A binder at this site on COQ7, a ubiquinone biosynthesis protein from Pseudomonadota, had to cover a chemically mixed surface. Hydrophobic side chains lay beside acidic and basic ones, and a glycine-rich loop offered little but backbone. The problem was to bury the oily parts without leaving polar groups stripped of water and unpartnered.

The target sequence was: MVRELRSDHAGESGAVYIYKGITAVAHWRQDVELLAFARQHGDTETEHLRLIEDWLPAERRSRLLLPWRMAGWLTGALPALFGRRAVYGTIAAVETFVDVHYQQQIDHLRQHGGPAGLLPLLARCQVDEQHHRDEAAALAGHDSPWLLRWWCKVVSSGSAAAVVLARRV

The starting nanobody was: QVQLQESGGGLVQPGGSLRLSCAASGSISSNNIRGWYRQAPGKQRELVAAILHRGTTNYADSVKGRFTISRDNAKNTVYLQMNSLKPEDTAVYYCTAFDFDRDRLYWGQGTQVTVSS

Backbone model:
Amino acid sequence: MVRELRSDHAGESGAVYIYKGITAVAHWRQDVELLAFARQHGDTETEHLRLIEDWLPAERRSRLLLPWRMAGWLTGALPALFGRRAVYGTIAAVETFVDVHYQQQIDHLRQHGGPAGLLPLLARCQVDEQHHRDEAAALAGHDSPWLLRWWCKVVSSGSAAAVVLARRV
Amino acid sequence: QVQLQESGGGLVQPGGSLRLSCAASGSISSNNIRGWYRQAPGKQRELVAAILHRGTTNYADSVKGRFTISRDNAKNTVYLQMNSLKPEDTAVYYCTAFDFDRDRLYWGQGTQVTVSS
């Protein structure tokens, strides 16, 4: 269970920085709508991080937090250079992966047990991520360029690899 | 090896109070989470209360305001104060400990709590 919480902490830390990256570019572009989106979602991810930090002792957290933060910042900033729809598509892809990752942990906890009270926490985090996914998907629309679809596949694959690594380090 | 020993269960009338205790024997790390689960006949085991290594508490909605979890780290003991007991609180209560340094979950044997006239 400690490995899964480490990956959750690393992921929420990275997610906070996704929205910091979006905010940096949205400020530069003077995009008020994207700034509002990034603030709302970023505040939720910050709260998730704080909640997980209550559970996961500092000495059990990832040693690669600085790289995770940098990767997150770039994951937000790069699509933001191409506009709001690129950001929304990216967020929808990330949150879809995160939803599956949380569901796997929830299923494991229901079957095998774990730290008392962790299951409700993960369920709460998952619901918020599902809402973020659905909101971003609705804002992205159904018609996306092939380059954005390719980028979202890269982001999804990178997220999966990052979770595997964060469980160990 | 860590062993958890519950005590304090029994029969009580509706509206009464009980205090459950759970002592941990053996070498449990200071990074541990303690909690109480309960299982009523024919029902799935459910969380009642948890207390984190830093002291933050968490309660099931059905017991908020009536039950209080606390811990005494010097004695390696966790307590569940149960007030305003209702017949639906009748269950076997299990204490748990999760040791973050060992990544291990430990269970007590359980103690029966019966709330009946």

Residues are numbered sequentially along each chain, not by an antibody scheme. None of these binders was made or assayed, and all structures and binding effects are predictions.

At the start, the binder's CDR1 and CDR2 loops met the target between Asp54 and Glu59, while CDR3 reached its N-terminus, Arg60 and the loop from Gly113 to Pro115. Each round was compared with the baseline, the best design up to then.

## Round 1: positions 98 and 100

With leucine in place of Phe98 and tyrosine in place of Phe100, the binder was predicted to grip the target far worse. Phe98 had packed against the target's Met1, Val2 and Pro115, and Phe100 against Val2, Leu5 and Pro57. The mutant could not be placed reliably. Losing a ring or adding a hydroxyl might each disturb this hydrophobic patch, but the pair could not show which mattered.

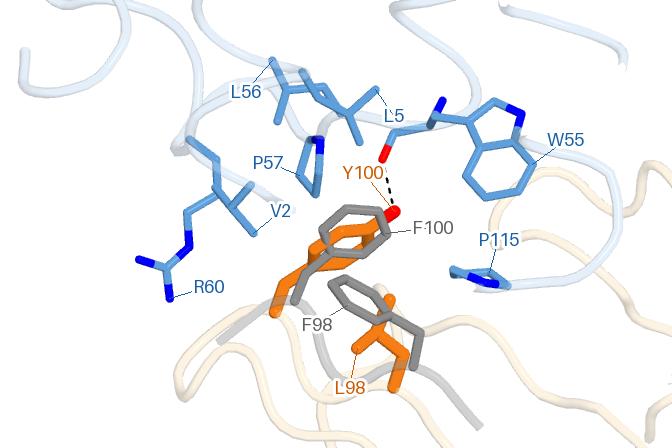
Leucine and tyrosine (orange) replace binder Phe98 and Phe100 (gray) near target Val2, Leu5, Pro57 and Pro115 (blue). The close-ups each come from a single predicted structure, whose polar contacts are dashed; the text goes by what most predictions agree on, which may be fewer bonds.

## Round 2: positions 52 and 101

The binder was given phenylalanine in place of Leu52 and asparagine in place of Asp101, and its predicted affinity fell sharply. Leu52 had rested on the target's Asp54 and Trp55, and Asp101 had formed a salt bridge with its Arg60. No dependable complex emerged, leaving both the added bulk and the lost charge as suspects.

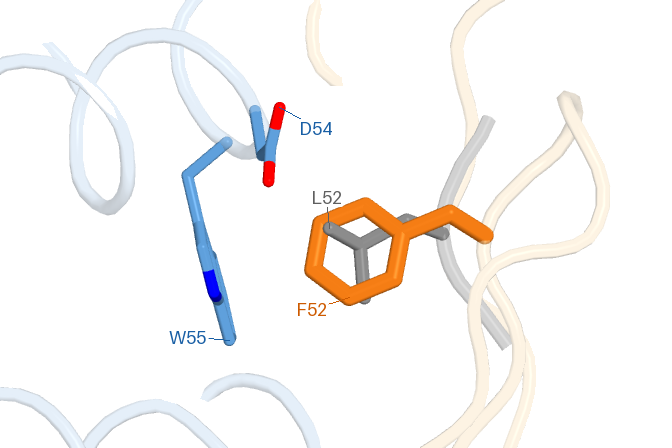
Phenylalanine replaces binder Leu52 beside target Asp54 and Trp55.

## Round 3: position 58

Predicted binding with glutamate in place of Asn58 was essentially unchanged. This CDR2 residue had only grazed the target's Trp55, and glutamate found no lasting partner. A charge at the rim can stay in water, which may explain the indifference. The baseline was retained.

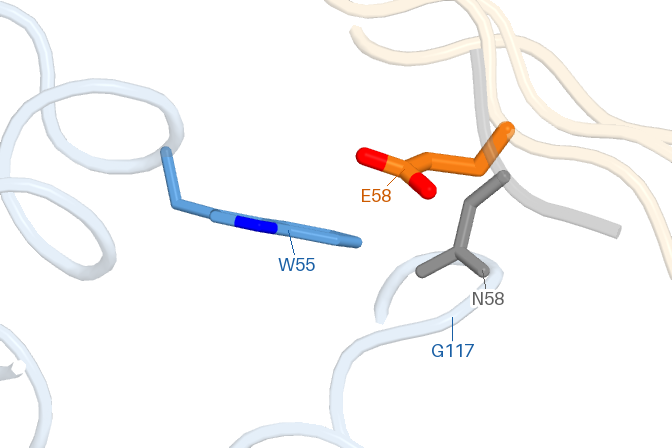
Glutamate replaces binder Asn58 near target Trp55 and Gly117.

## Round 4: position 98

With leucine in place of Phe98 as its only mutation, the binder was expected to hold the target far less well. Again the pose was uncertain, so this change was enough for a loss like that of round 1. Leucine is also hydrophobic, which suggested that the target's Met1, Val2 and Pro115 needed the ring's size or flat face.

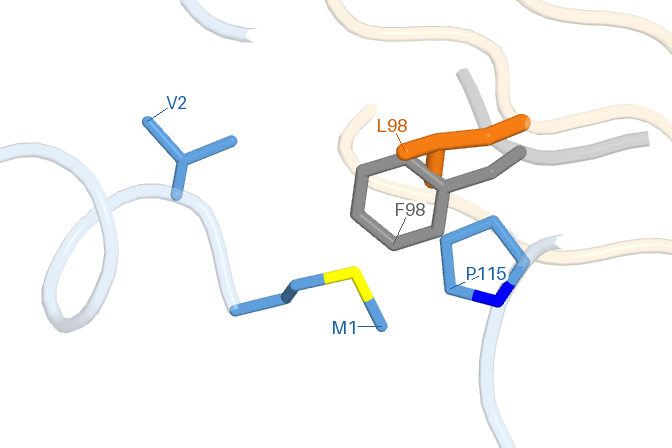
Leucine replaces binder Phe98 near target Met1, Val2 and Pro115.

## Round 5: position 105

The binder received alanine in place of Leu105, and its computed affinity fell. This CDR3 leucine had lain against the target's Gly113 and Gly114, and without it the binder had no clear placement. Glycines offer no side chain to meet a partner halfway, so alanine was probably too short.

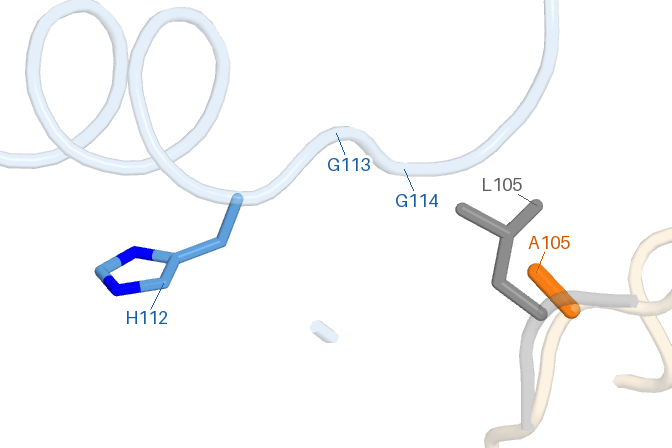
Alanine replaces binder Leu105 near target His112, Gly113 and Gly114.

## Round 6: position 100

Modelled binding improved with methionine in place of Phe100. Where the ring had touched the target's Val2, Leu5 and Pro57, methionine packed on Met1 and Pro115. The binder's Ile33 also reached target Pro115, and its Phe98 reached Gly114. Meanwhile, binder Asn31 lost Pro57 and its hydrogen bond to Glu59, and binder His53 left Trp55.

A flexible hydrophobic chain may have let the binder settle toward the glycine-rich loop. This design became the baseline.

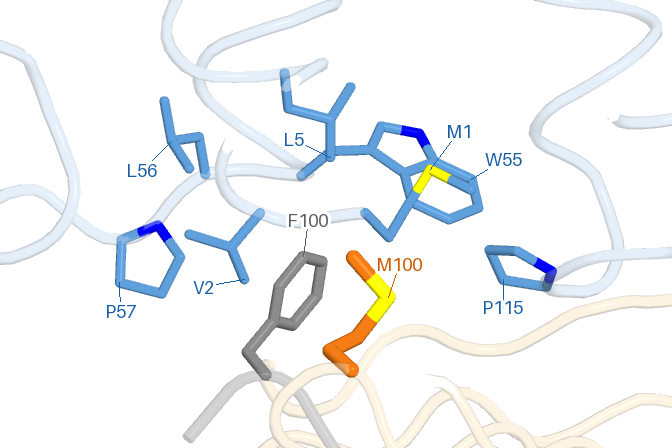
Methionine replaces binder Phe100 among target Met1, Val2, Leu5, Pro57 and Pro115.

## Round 7: positions 33 and 50

With tryptophan in place of Ile33 and glutamine in place of Ala50, the binder gripped worse in the prediction. Tryptophan kept isoleucine's contacts with the target's Trp55 and Pro115, added Leu5 and hydrogen-bonded to the Trp55 backbone. Glutamine exchanged alanine's packing on target Ala116 for a backbone hydrogen bond.

The binder's Asn31 and His53 gained contacts too, but its Met100 lost Met1 and Pro115, and Phe98 lost Gly114. The larger side chains may have pushed CDR3 out of position, at a cost that new hydrogen bonds did not repay.

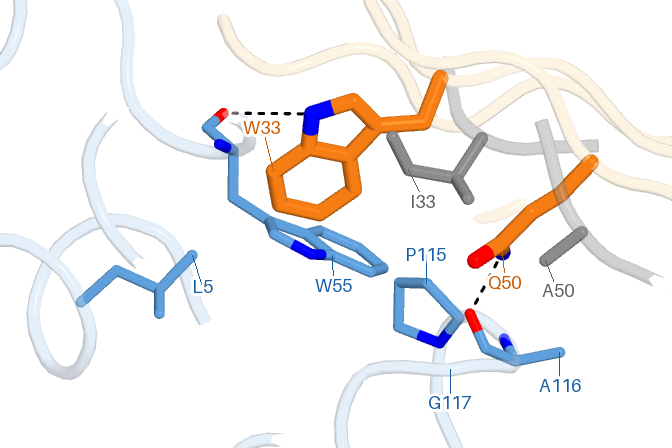
Tryptophan and glutamine replace binder Ile33 and Ala50 near target Leu5, Trp55, Pro115 and Ala116.

## Round 8: positions 58 and 103

The next binder carried tyrosine in place of Asn58 and isoleucine in place of Asp103, and its expected affinity dropped steeply. Asn58 had only brushed the target's Gly117, whereas Asp103 packed on Met1 and hydrogen-bonded to its backbone. Isoleucine's side chain cannot make that bond, but with no trustworthy pose, the tyrosine could not be cleared either.

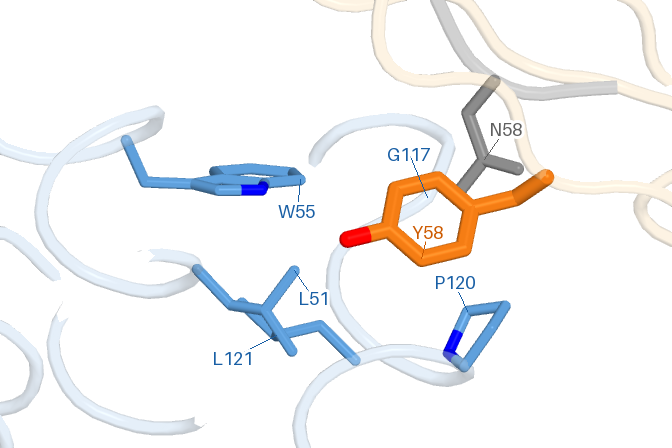
Tyrosine replaces binder Asn58 near target Trp55, Gly117, Pro120 and Leu121.

## Round 9: position 103

Predicted binding with glycine in place of Asp103 was greatly reduced. The hydrogen bond and packing at the target's Met1 disappeared, and glycine made no stable contact. Aspartate seemed to tether the target's N-terminus, although glycine may also have loosened CDR3.

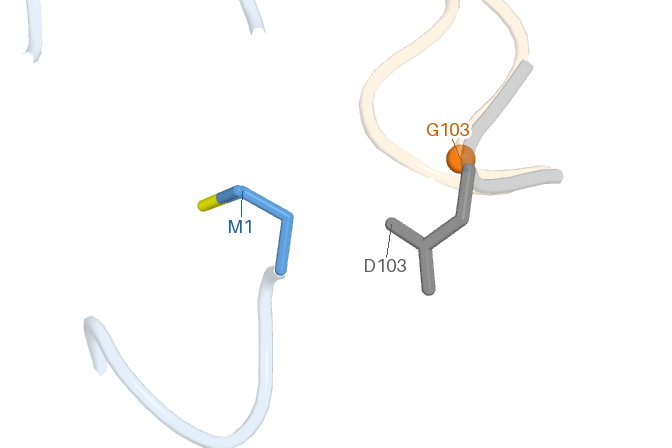
Glycine replaces binder Asp103 beside target Met1.

## Round 10: position 53

With tyrosine in place of His53, the modelled grip was about the same. Histidine had touched only the target's Pro57, while tyrosine spread across Asp54, Trp55, Leu56 and Pro57, and binder Asn31 regained Pro57. The contacts did not explain why this broader coverage brought no gain. The baseline kept histidine.

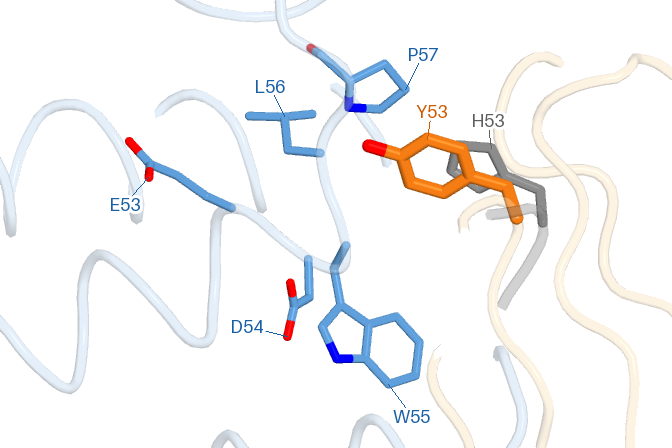
Tyrosine replaces binder His53 along target Glu53 to Pro57.

## Round 11: positions 50 and 52

The binder was modified with isoleucine in place of Ala50 and tyrosine in place of Leu52, and its computed affinity fell a long way. The original residues had fitted against the target's Ala116 and against Asp54 and Trp55, respectively. Both replacements were larger, so crowding was plausible, though the model gave no firm pose in which to check.

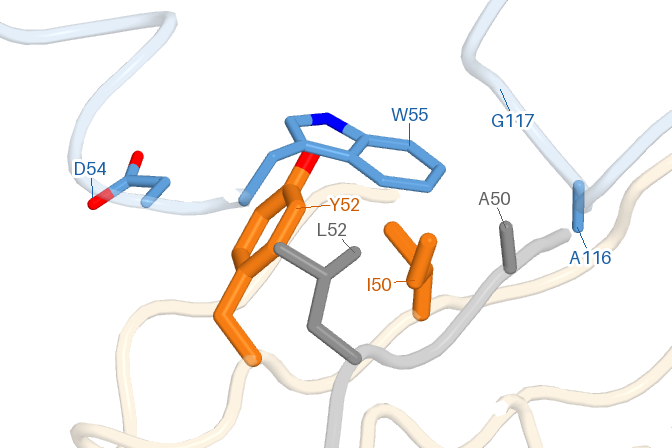
Isoleucine and tyrosine replace binder Ala50 and Leu52 near target Asp54, Trp55 and Ala116.

## Round 12: positions 31 and 103

Predicted binding was reduced with alanine in place of Asn31 and glutamate in place of Asp103. Asn31 had skimmed the target's Val2, Pro57 and Arg60, and alanine held no contact. Glutamate kept aspartate's interactions with Met1 and added a hydrogen bond to the Val2 backbone.

However, binder Phe98 lost Gly114, Met100 lost Pro115, and Leu105 slid from Gly113 to Gly114. The longer acid may have displaced CDR3, though the alanine's share was unknown.

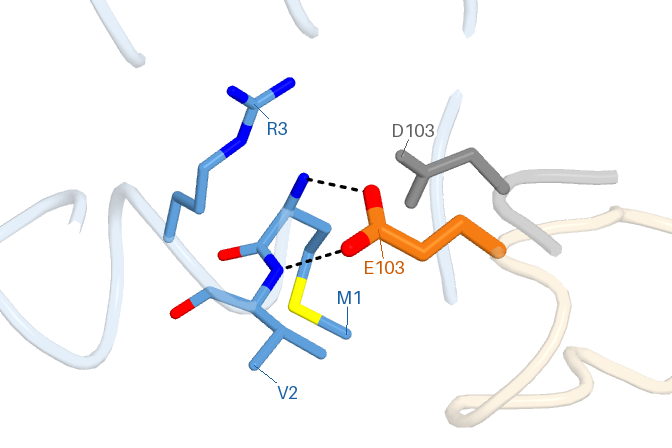
Glutamate replaces binder Asp103 near target Met1, Val2 and Arg3.

## Round 13: position 52

With phenylalanine in place of Leu52 and nothing else changed, the predicted grip was far weaker. Leucine's fit against the target's Asp54 and Trp55 gave way to an unresolved pose, suggesting too little room for a ring. This mutation could thus have accounted for round 2, leaving the value of the binder's Asp101 unsettled.

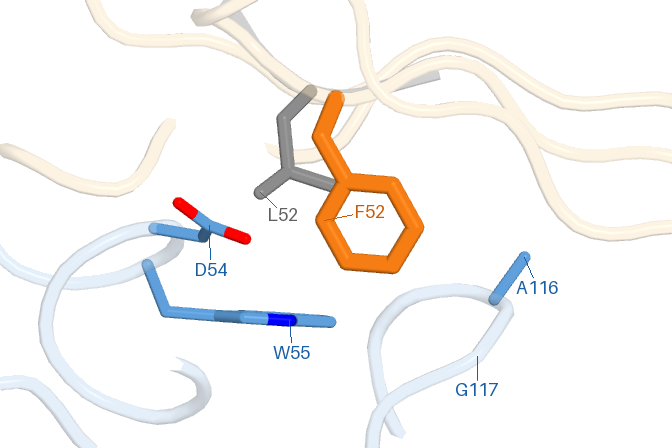
Phenylalanine replaces binder Leu52 near target Asp54, Trp55 and Ala116.

## Round 14: positions 35 and 52

The binder took phenylalanine in place of Gly35 and tyrosine in place of Leu52, and its modelled affinity plunged. Gly35, in CDR1, had been just within reach of the target's Ala116, and Leu52 had packed on Asp54 and Trp55. No convincing arrangement was found. Every design with a ring at position 52 had fared badly, so the effect of filling position 35 stayed unclear.

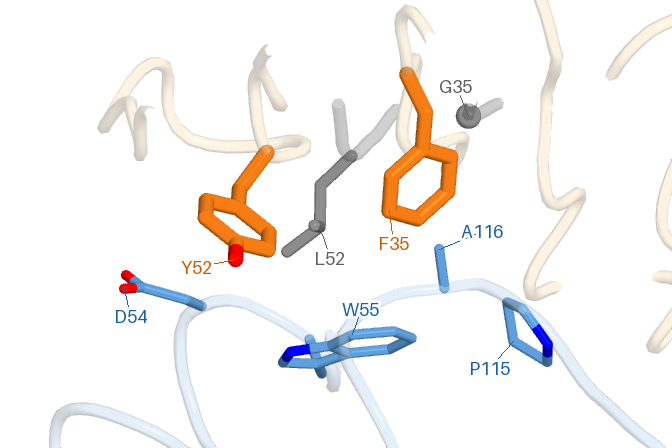
Phenylalanine and tyrosine replace binder Gly35 and Leu52 near target Asp54, Trp55, Pro115 and Ala116.

## Round 15: positions 33 and 56

Computed binding improved with valine in place of Ile33 and valine in place of Thr56. Val33 preserved the packing on the target's Trp55 and Pro115 with one less carbon. Val56 packed on target Asp54, which threonine had scarcely reached, while binder His53 lost Pro57. Easier fit at one position or closer packing at the other could have helped. Both mutations entered the baseline.

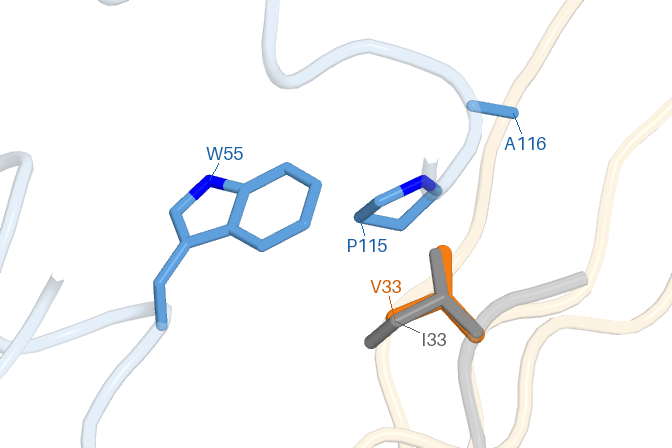
Valine replaces binder Ile33 near target Trp55, Pro115 and Ala116.

## Round 16: positions 52 and 53

With threonine in place of Leu52 and tyrosine in place of His53, the binder was predicted to grip better. Threonine kept leucine's packing on the target's Asp54 and Trp55 and added a hydrogen bond to the Asp54 backbone. Where histidine had no stable contact, tyrosine covered target Asp54 through Pro57 and hydrogen-bonded to the backbone of Glu53 and Leu56.

The binder's Arg54 gained packing and a salt bridge with the target's Asp54. Binder Asn31 recovered Pro57, while framework Leu47 lost Ala116. Since tyrosine alone had been neutral on an earlier baseline, the smaller threonine may have let CDR2 draw closer, but it was never tried alone. Both mutations were carried forward.

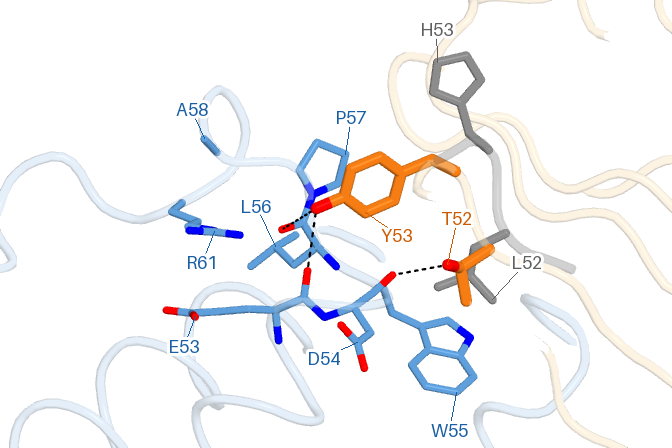
Threonine and tyrosine replace binder Leu52 and His53 along target Glu53 to Pro57.

## Round 17: positions 54 and 56

The binder was altered with proline in place of Arg54 and alanine in place of Val56, and its predicted affinity fell. Both still touched the target's Asp54, and proline also reached Pro57. Removing arginine ended an unfavorable approach to target Arg61 but sacrificed the salt bridge. Binder Tyr53 also lost its hydrogen bond to Glu53 and its packing on Asp54 and Trp55, perhaps because proline reshaped the loop. Neither mutation was kept.

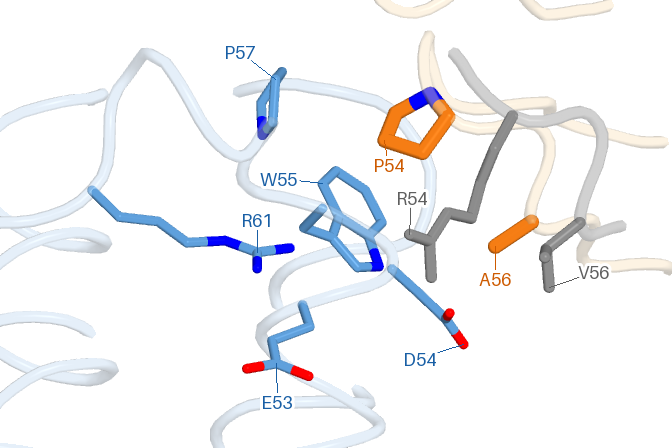
Proline and alanine replace binder Arg54 and Val56 near target Asp54, Pro57 and Arg61.

## What the target wants from a binder

The best design came from round 16 and carried Val33, Thr52, Tyr53, Val56 and Met100. It was predicted to bind far better than the starting nanobody, with moderate confidence in the modelled interface.

Its sequence was: QVQLQESGGGLVQPGGSLRLSCAASGSISSNNVRGWYRQAPGKQRELVAAITYRGVTNYADSVKGRFTISRDNAKNTVYLQMNSLKPEDTAVYYCTAFDMDRDRLYWGQGTQVTVSS

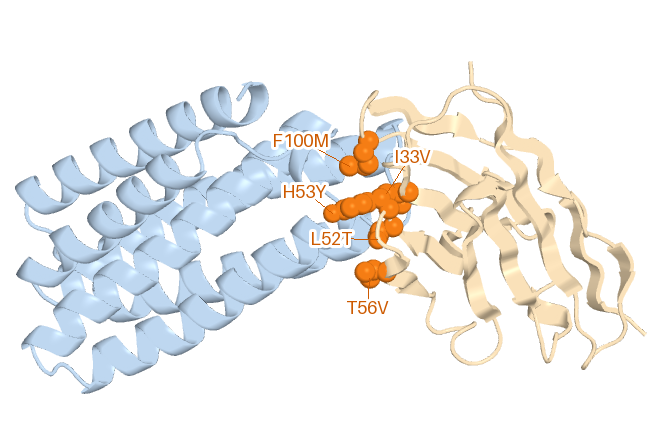
The final complex shows the target in pale blue and the binder in pale orange, with side chains that differ from the start as orange spheres.

In the binder's CDR3, the predictions favored aromatic Phe98 against the target's Gly114 and Pro115, the reach of Leu105 toward Gly113 and Gly114, and Asp103 bonding to the N-terminal backbone. Position 100 did better with flexible methionine, which finally rested on target Pro57. Asp101 paired with target Arg60, although its contribution was never isolated.

Along the target's Glu53 to Pro57, the predictions favored a binder combining small, polar Thr52 with Tyr53, both hydrogen-bonding to backbone. Compact valines at 33 and 56 supplied packing, and binder Arg54 matched the charge of target Asp54.

The computed results argued against rings at binder position 52 and against shrinking Phe98, Asp103 or Leu105. Less certainly, because the mutations came in pairs, they discouraged bulk at 33, 35 and 50, a longer acid at 103 and proline at 54. Extra contacts were no guarantee of better predicted binding, particularly when existing ones were lost elsewhere.